Scientist: How does a small protein grip a surface that mixes charged carboxylates, exposed aromatic rings and open loop backbone? That is the problem this site on an ASCH domain-containing protein from Alphaproteobacteria poses for a 72-residue minibinder.

The target is: MTPQPLPTVALSILQPWAWLIVNGYKDIENRTWRTHRRGPILVHTGKGFDSDAHQDMLQGVHPCYDLGHLKADVHDAYRLAWEAGEIHRGGIVGGCRITGCVTDHPSWWFAGPFGFTLADQMPLPFMPLSGARGFFPATYIPPANC

The starting binder is: MTREELIEVVARLMAAENPDPELSDEDIRFNLSFMINEKLEALREVFEDPDAPERKERVLKKMKKRVRKMRQ

Structure prediction before any mutation:
Amino acid sequence: MTPQPLPTVALSILQPWAWLIVNGYKDIENRTWRTHRRGPILVHTGKGFDSDAHQDMLQGVHPCYDLGHLKADVHDAYRLAWEAGEIHRGGIVGGCRITGCVTDHPSWWFAGPFGFTLADQMPLPFMPLSGARGFFPATYIPPANC
Amino acid sequence: MTREELIEVVARLMAAENPDPELSDEDIRFNLSFMINEKLEALREVFEDPDAPERKERVLKKMKKRVRKMRQ
């Protein structure tokens, strides 16, 4: 069976939020702008960090306003990934599918004013790539030993 | 308590603890308006706790950062 073609459009998301998305822990991407885009996208991450969220993840604290609770194994997984050099920055880290764009949502991850609802999140081997604003064209080329 | 009353209670508690004029009362209320009631109640508990000053400060810092991002 032929694999489904990967999407040719990407969205930049800072770490650690991208890691939370591609590993299926976070189902909302918050933006100040609305989108009508639906379907598969690549998840790109910029070279920076949301440093407060990064420290929260390392410290066992929920990164959304220090409210709510992530299971301890999620924080442990993040710490292990960080220590192993697997929290990549400046390229493609995975994919997901945009299922909607909402202004109200029950998810603890929703902060508004717009939330892109996400499904089928998956990690991908890291591919370095420069980002751009909004959705931008990108072609994912798997690393040679995949 | 209605959702709007809960938002106003939490907004007043947060405004009382916020020294920074760049985070206005209107900004606080706007950001609270996207939160589910369970999250608003959790914030209420944080800001009503006299023994949680660092947690209050972190929450206000994060909300201020969001407000700056929205202005850009």

Colleague: All the structures and binding outcomes here are computational estimates, and none has been measured. Each candidate is compared with the parent sequence, the best design so far. Substitutions are always in the binder, and the residues they contact belong to the target.

Scientist: Take I36H, K39R and M70Y. I36 rests on target P106 and W108, K39 lies against L67 and W108 and hydrogen-bonds to the W108 backbone, and M70 touches T32.

Colleague: Predicted affinity decreases sharply. H36 keeps only P106, R39 turns toward Y65 and the C64 and F110 backbones, and Y70 adds P113. Leaving target W108 may be the main cost.

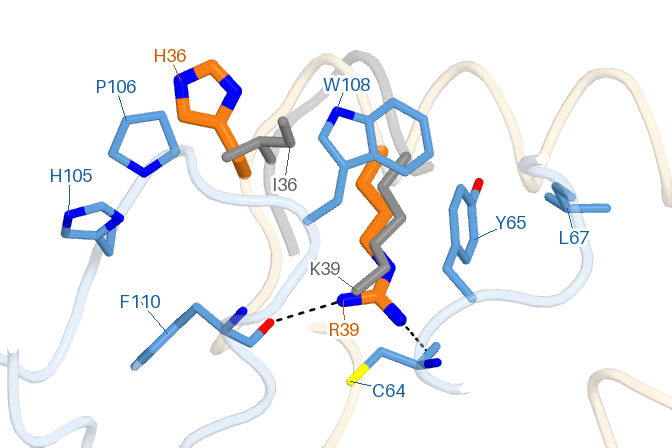
K39R and I36H near target P106 and W108, with old side chains gray, new ones orange and target residues blue. The close-ups each come from a single predicted structure, whose polar contacts are dashed; the text follows the consensus of the predictions, so the two can differ.

Scientist: What about R55S and K61Y, in helix 4? R55 forms a salt bridge with target D66, and K61 with D52.

Colleague: The calculation strongly disfavors them and finds no reliable binding arrangement. Removing positive charges opposite aspartates is the likely reason.

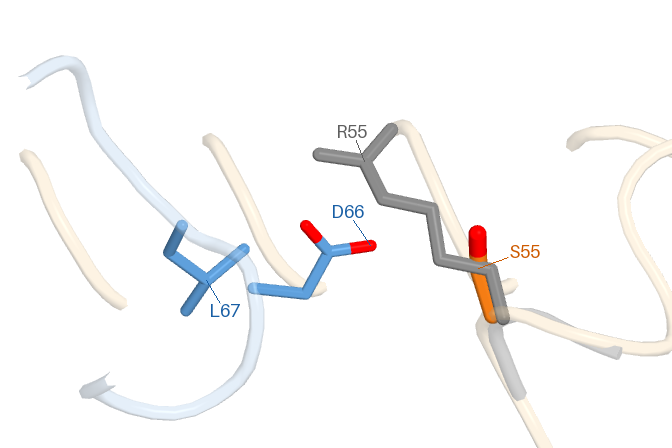
R55S, laid onto the parent's pose, beside target D66 and L67.

Scientist: And K39R with R55E, changing the partners of target W108 and D66?

Colleague: Predicted affinity drops steeply, and the binder's placement is uncertain. E55 would probably repel target D66, though R39 may also contribute.

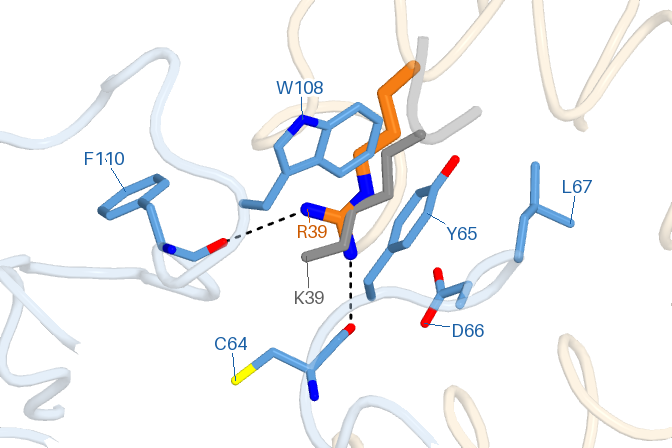
K39R near target L67, W108 and F110.

Scientist: M35Q and I36L alter a binder loop, where M35 touches target Y65 and I36 touches P106 and W108.

Colleague: Predicted affinity decreases. Q35 only grazes F110 and A111, while L36 shifts to D104, H105 and P106. Binder F34 loses its hold on F110 through G112, so the loop may help position that ring.

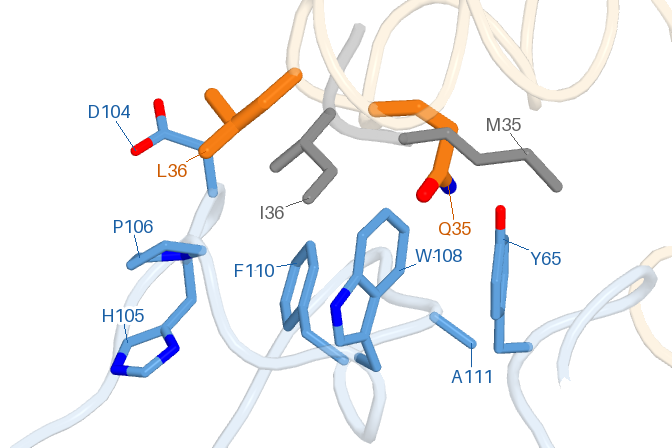
I36L and M35Q with target Y65, P106 and W108.

Scientist: Consider F34M and K65H. F34, in helix 2, covers target F110 through P113, and K65 pairs with D50 and D52.

Colleague: This is strongly disfavored, with no dependable model of the complex. Losing a flat ring or a reliable positive charge could each explain it.

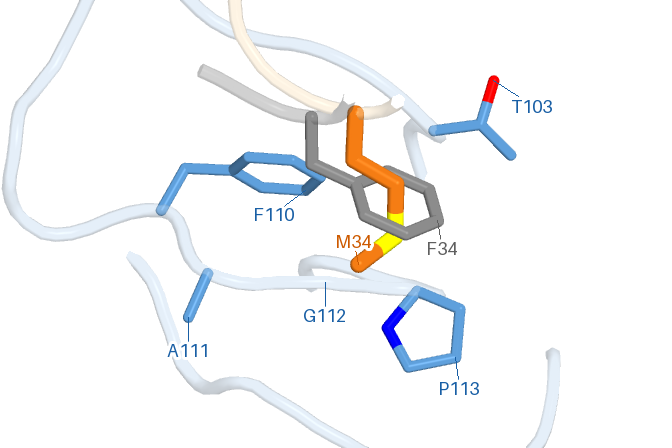
F34M beside target F110 through P113.

Scientist: How do K61R, M63F, K69R and M70I fare in helix 4? K61 pairs with target D52, M63 touches Y65, M70 touches T32, and K69 has no stable partner.

Colleague: Predicted affinity increases, and all four enter the parent sequence. R61 keeps the salt bridge, F63 sits against Y65, R69 brushes T32, and I70 moves onto P113. Aromatic packing on tyrosine and a branched side chain on proline plausibly help, but no substitution is isolated.

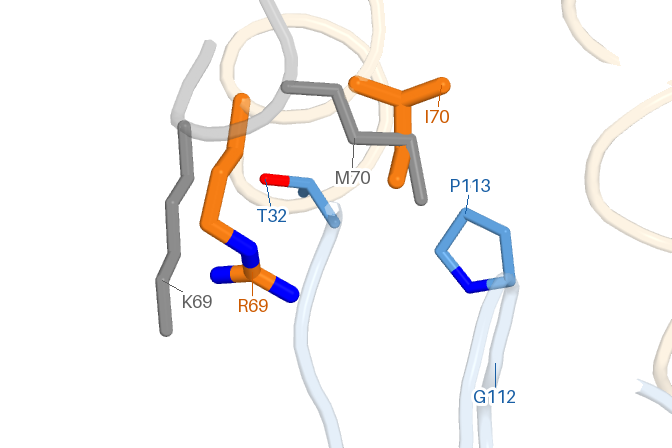
M70I and K69R near target T32 and P113.

Scientist: Next are E38D, F63Y and R66M. E38 touches target W108, F63 touches Y65, and R66 now hydrogen-bonds to the A111 backbone.

Colleague: There is a large decrease in predicted affinity. D38 retains W108, but Y63 hardly reaches Y65, which M66 now contacts. Methionine cannot replace arginine's hydrogen bond, and binder F34 loses F110. Either could matter.

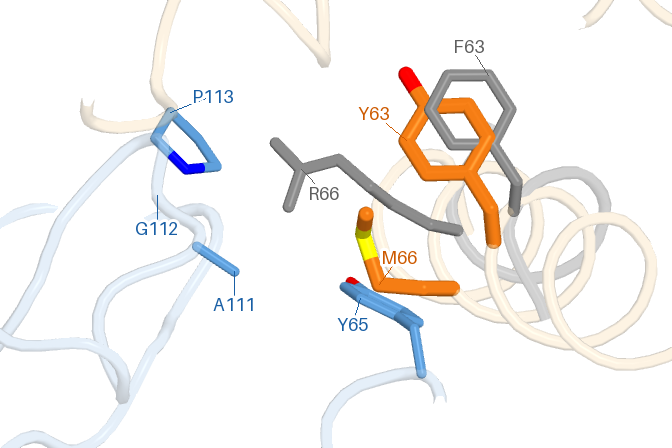
R66M and F63Y with target Y65 and A111.

Scientist: What of N31L and R66H? N31, in helix 2, has no lasting contact, and R66 has that bond to target A111.

Colleague: The calculation favors the pair, which joins the parent sequence. H66 hydrogen-bonds to Y65 and the G112 backbone while resting on A111, and L31 skims Y65. Histidine's compact polar ring seems suited to linking the two target loops, although leucine may share the credit.

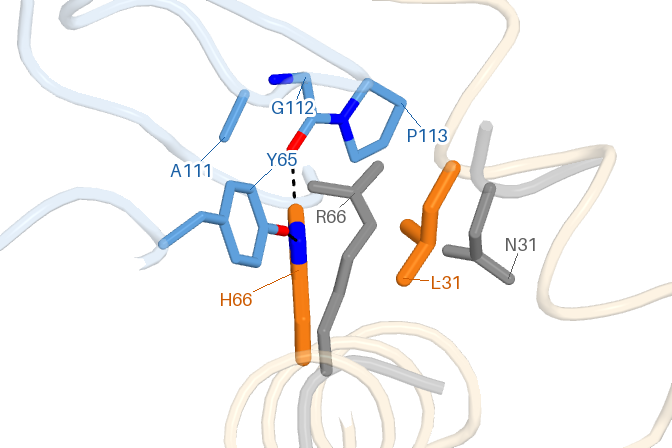
R66H and N31L with target Y65, A111 and G112.

Scientist: Suppose F34M, A42E, L43K and R58A come together. F34 covers target F110 through P113, A42 touches W108, L43 touches L67, and R58 pairs with D66.

Colleague: Predicted affinity falls sharply, and no clear pose emerges. Putting charges against nonpolar groups while removing a ring and a salt bridge probably disrupts too much.

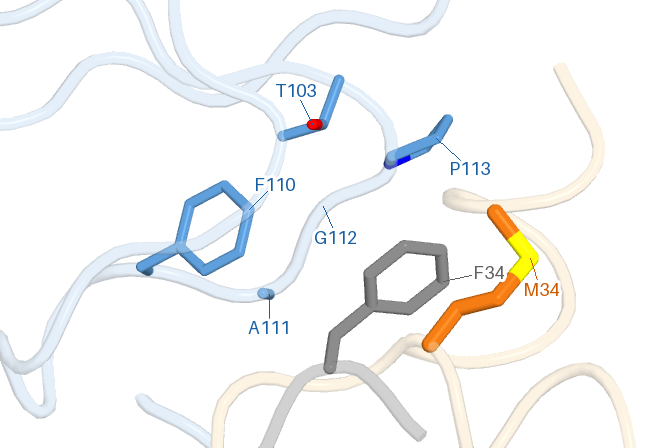
F34M, laid onto the parent's pose, near target F110 through P113.

Scientist: And L31F, F34A, V59K and F63H? L31 and V59 lightly contact target Y65, F63 leans on it, and F34 lies along F110 through P113.

Colleague: The candidate is heavily disfavored and cannot be placed with confidence. Alanine leaves little to cover the target loop, and the more polar neighbors may suit Y65 poorly.

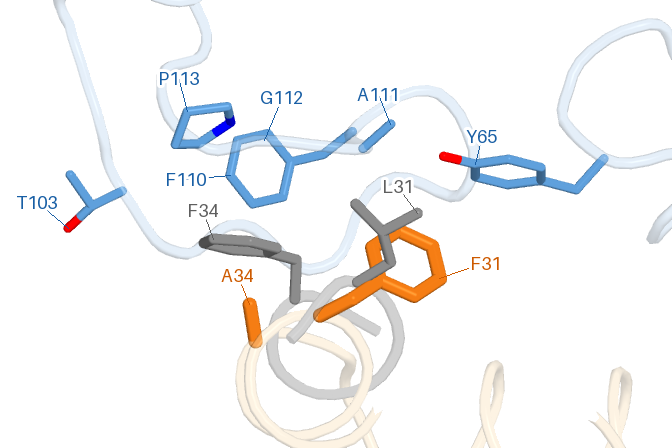
F34A and L31F, laid onto the parent's pose, near target Y65 and F110.

Scientist: Now F34N, K39Y and R61N. F34 covers that same loop, K39 hydrogen-bonds to the target backbone at W108 and F110, and R61 pairs with D52.

Colleague: Predicted affinity is far lower, with no trustworthy pose. Ring packing, lysine's hydrogen bonds and a salt bridge are presumably lost together.

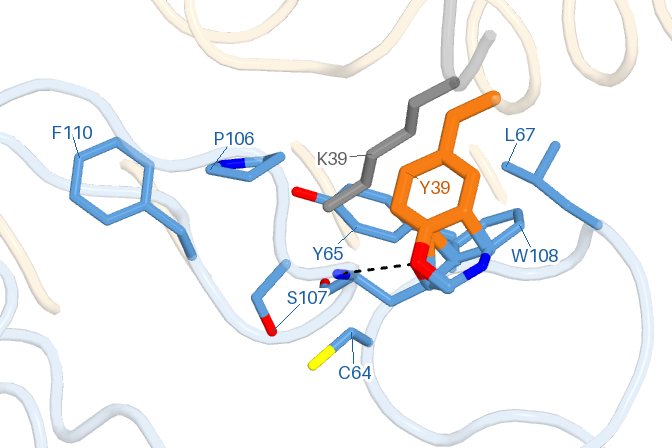
K39Y near target L67, W108 and F110.

Scientist: What happens with L43Y and R58K, where L43 meets target L67 and R58 pairs with D66?

Colleague: The calculation strongly disfavors them. Y43 leaves L67 and just grazes C64, K58 switches to D56, and binder H66 loses its bond to Y65. Tyrosine may be too bulky here, and keeping a charge need not keep its partner.

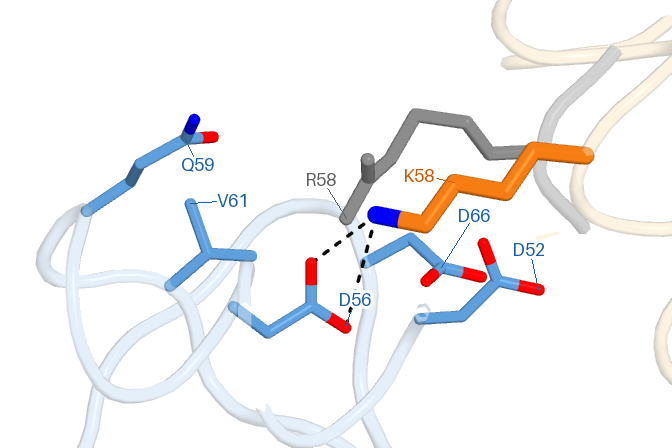
R58K with target D56 and D66.

Scientist: Take L31M, E38Y, R69Y and I70N. The first three positions lightly touch target Y65, W108 and T32, respectively, and I70 rests on T32 and P113.

Colleague: Predicted affinity decreases greatly. Those light contacts become firmer, Y38 bonds to the P106 backbone, and N70 keeps its neighbors. However, binder F34 loses F110 and G112, and K39 loses L67. The gains seem to come at the expense of more valuable contacts.

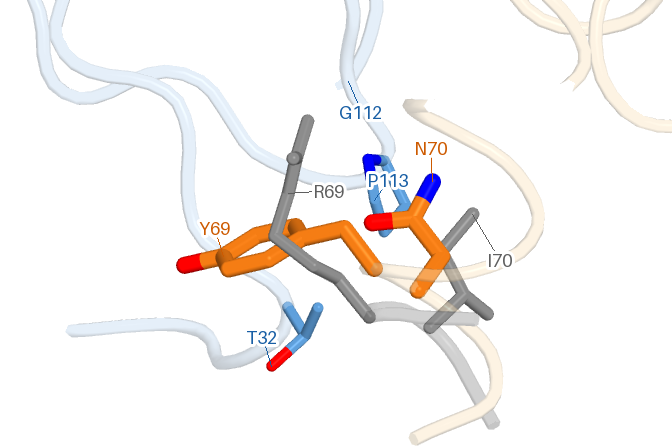
I70N and R69Y near target T32 and P113.

Scientist: How about I36E and F63W? I36 sits on target P106, and F63 on Y65.

Colleague: They are strongly disfavored, leaving the binding geometry unresolved. A carboxylate is probably a poor partner for proline, and tryptophan may crowd Y65.

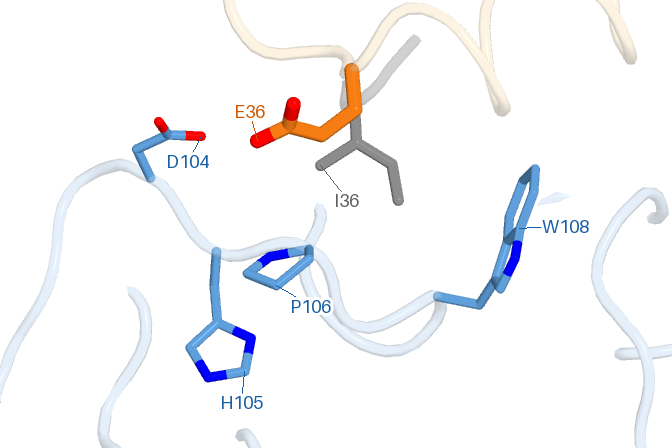
I36E beside target D104, P106 and W108.

Scientist: And L43M, E57R and V59I? L43, in helix 3, touches target L67, E57 has no stable contact, and V59 brushes Y65 and D66.

Colleague: Predicted affinity increases, so this becomes the parent sequence. M43 keeps L67, I59 settles against D66, and R57 still has no regular partner. Better packing may contribute, as may a more positive helix near an acidic surface, but the contacts alone do not settle it.

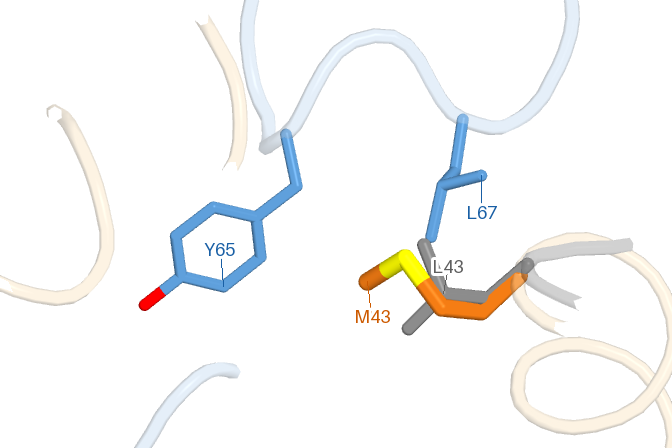
L43M with target Y65 and L67.

Scientist: Consider F30M and K39I. F30 makes no consistent contact, while K39 lies against target L67 and W108 and bonds to the W108 and F110 backbones.

Colleague: A steep decrease in predicted affinity follows, without a reliable pose. Isoleucine's side chain cannot donate those hydrogen bonds, though F30M might also disturb the binder's fold.

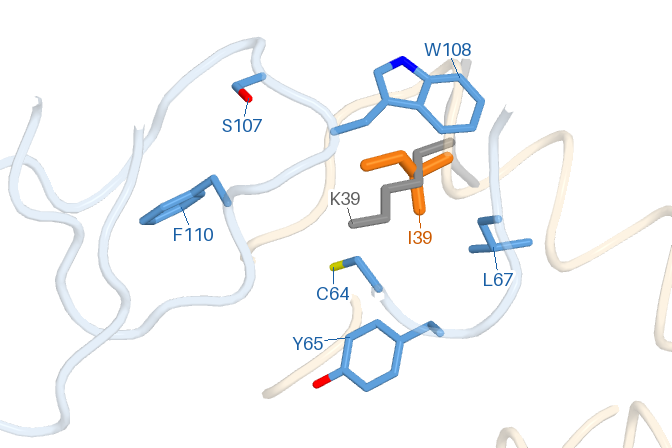
K39I, laid onto the parent's pose, near target W108 and F110.

Scientist: What about F34N and I59W, at the positions touching target F110 through P113 and D66?

Colleague: The pair is heavily disfavored. W59 reaches Y65, D66 and L67, but N34 only skims T103, F110 and A111, and binder R69 comes near the like-charged target R31. Tryptophan's broader contact apparently cannot make up for the missing phenyl ring.

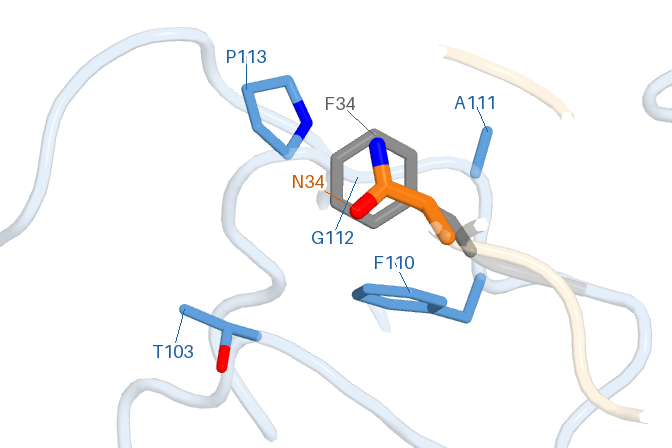
F34N near target T103, F110 and A111.

Scientist: Then L31R, R55K and R61L? L31 grazes target Y65, R55 lies against D66 and bonds to its backbone, and R61 pairs with D52.

Colleague: Predicted affinity drops sharply. R31 hydrogen-bonds to Y65 and the A111 backbone, but binder F34 loses F110 through G112. K55 scarcely reaches D66 and L67, and L61 has no partner. R31 may displace F34 while helix 4 loses polar anchors.

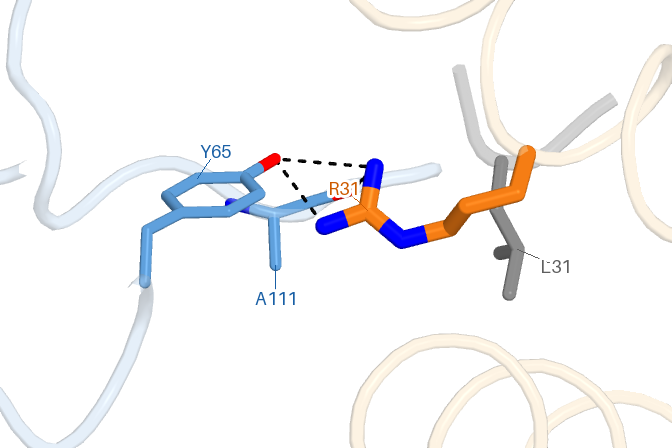
L31R with target Y65 and A111.

Scientist: How do F34E, V46I and F63A fare? F34 covers target F110 through P113, V46 brushes L67, and F63 rests on Y65.

Colleague: The calculation strongly disfavors them and gives no convincing complex. Removing both aromatic rings likely strips away important nonpolar packing.

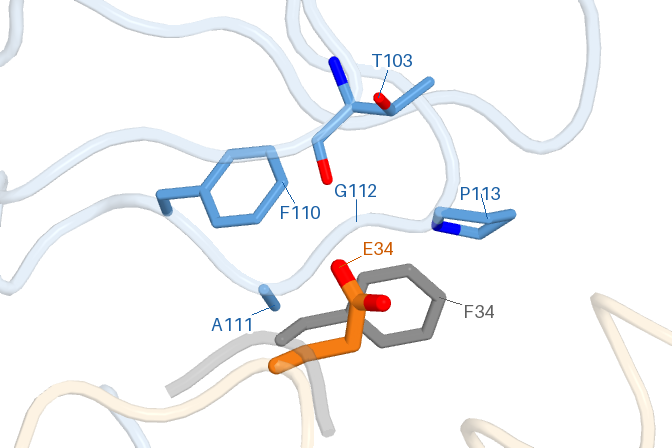
F34E beside target F110 through P113.

Scientist: Which design comes out best overall?

Colleague: The one carrying N31L, L43M, E57R, V59I, K61R, M63F, R66H, K69R and M70I. Its predicted affinity is far above the start's, and its interface is modelled with confidence.

Its sequence is: MTREELIEVVARLMAAENPDPELSDEDIRFLLSFMINEKLEAMREVFEDPDAPERKRRILRKFKKHVRRIRQ

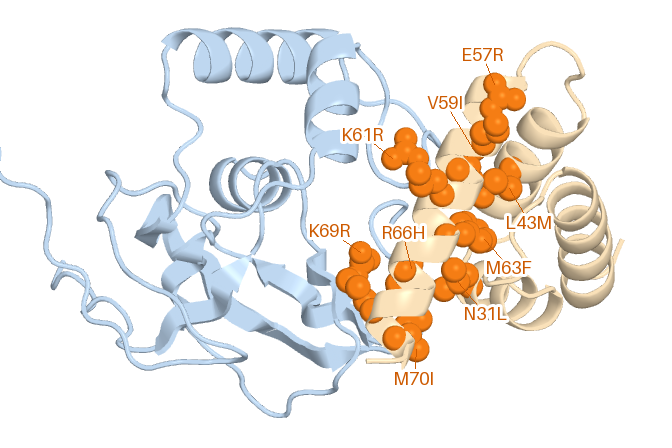
The final complex, with the target pale blue, the binder pale orange and side chains that differ from the start as orange spheres.

Scientist: So what does this target want from a binder?

Colleague: The predictions favor phenylalanine at binder position 34, covering target F110 through P113, and lysine at 39, whose chain lies against L67 and W108 while its amine bonds to backbone. Every candidate replacing either is strongly disfavored, though always with other substitutions present.

Around these, they favor fitted nonpolar side chains: M35 and F63 on target Y65, I36 on P106, A42 on W108, M43 on L67, I59 against D66, and I70 on T32 and P113. Binder H66 adds a polar link between target Y65 and G112. Helix 4 answers the target's aspartates with basic residues: R55 and R58 at D66, R61 at D52, K62 at D56, and K65 at D50 and D52.

The predictions argue against removing those charges, putting charges or oversized rings at the nonpolar contacts, and gaining new contacts at the price of pulling F34 off the target loop.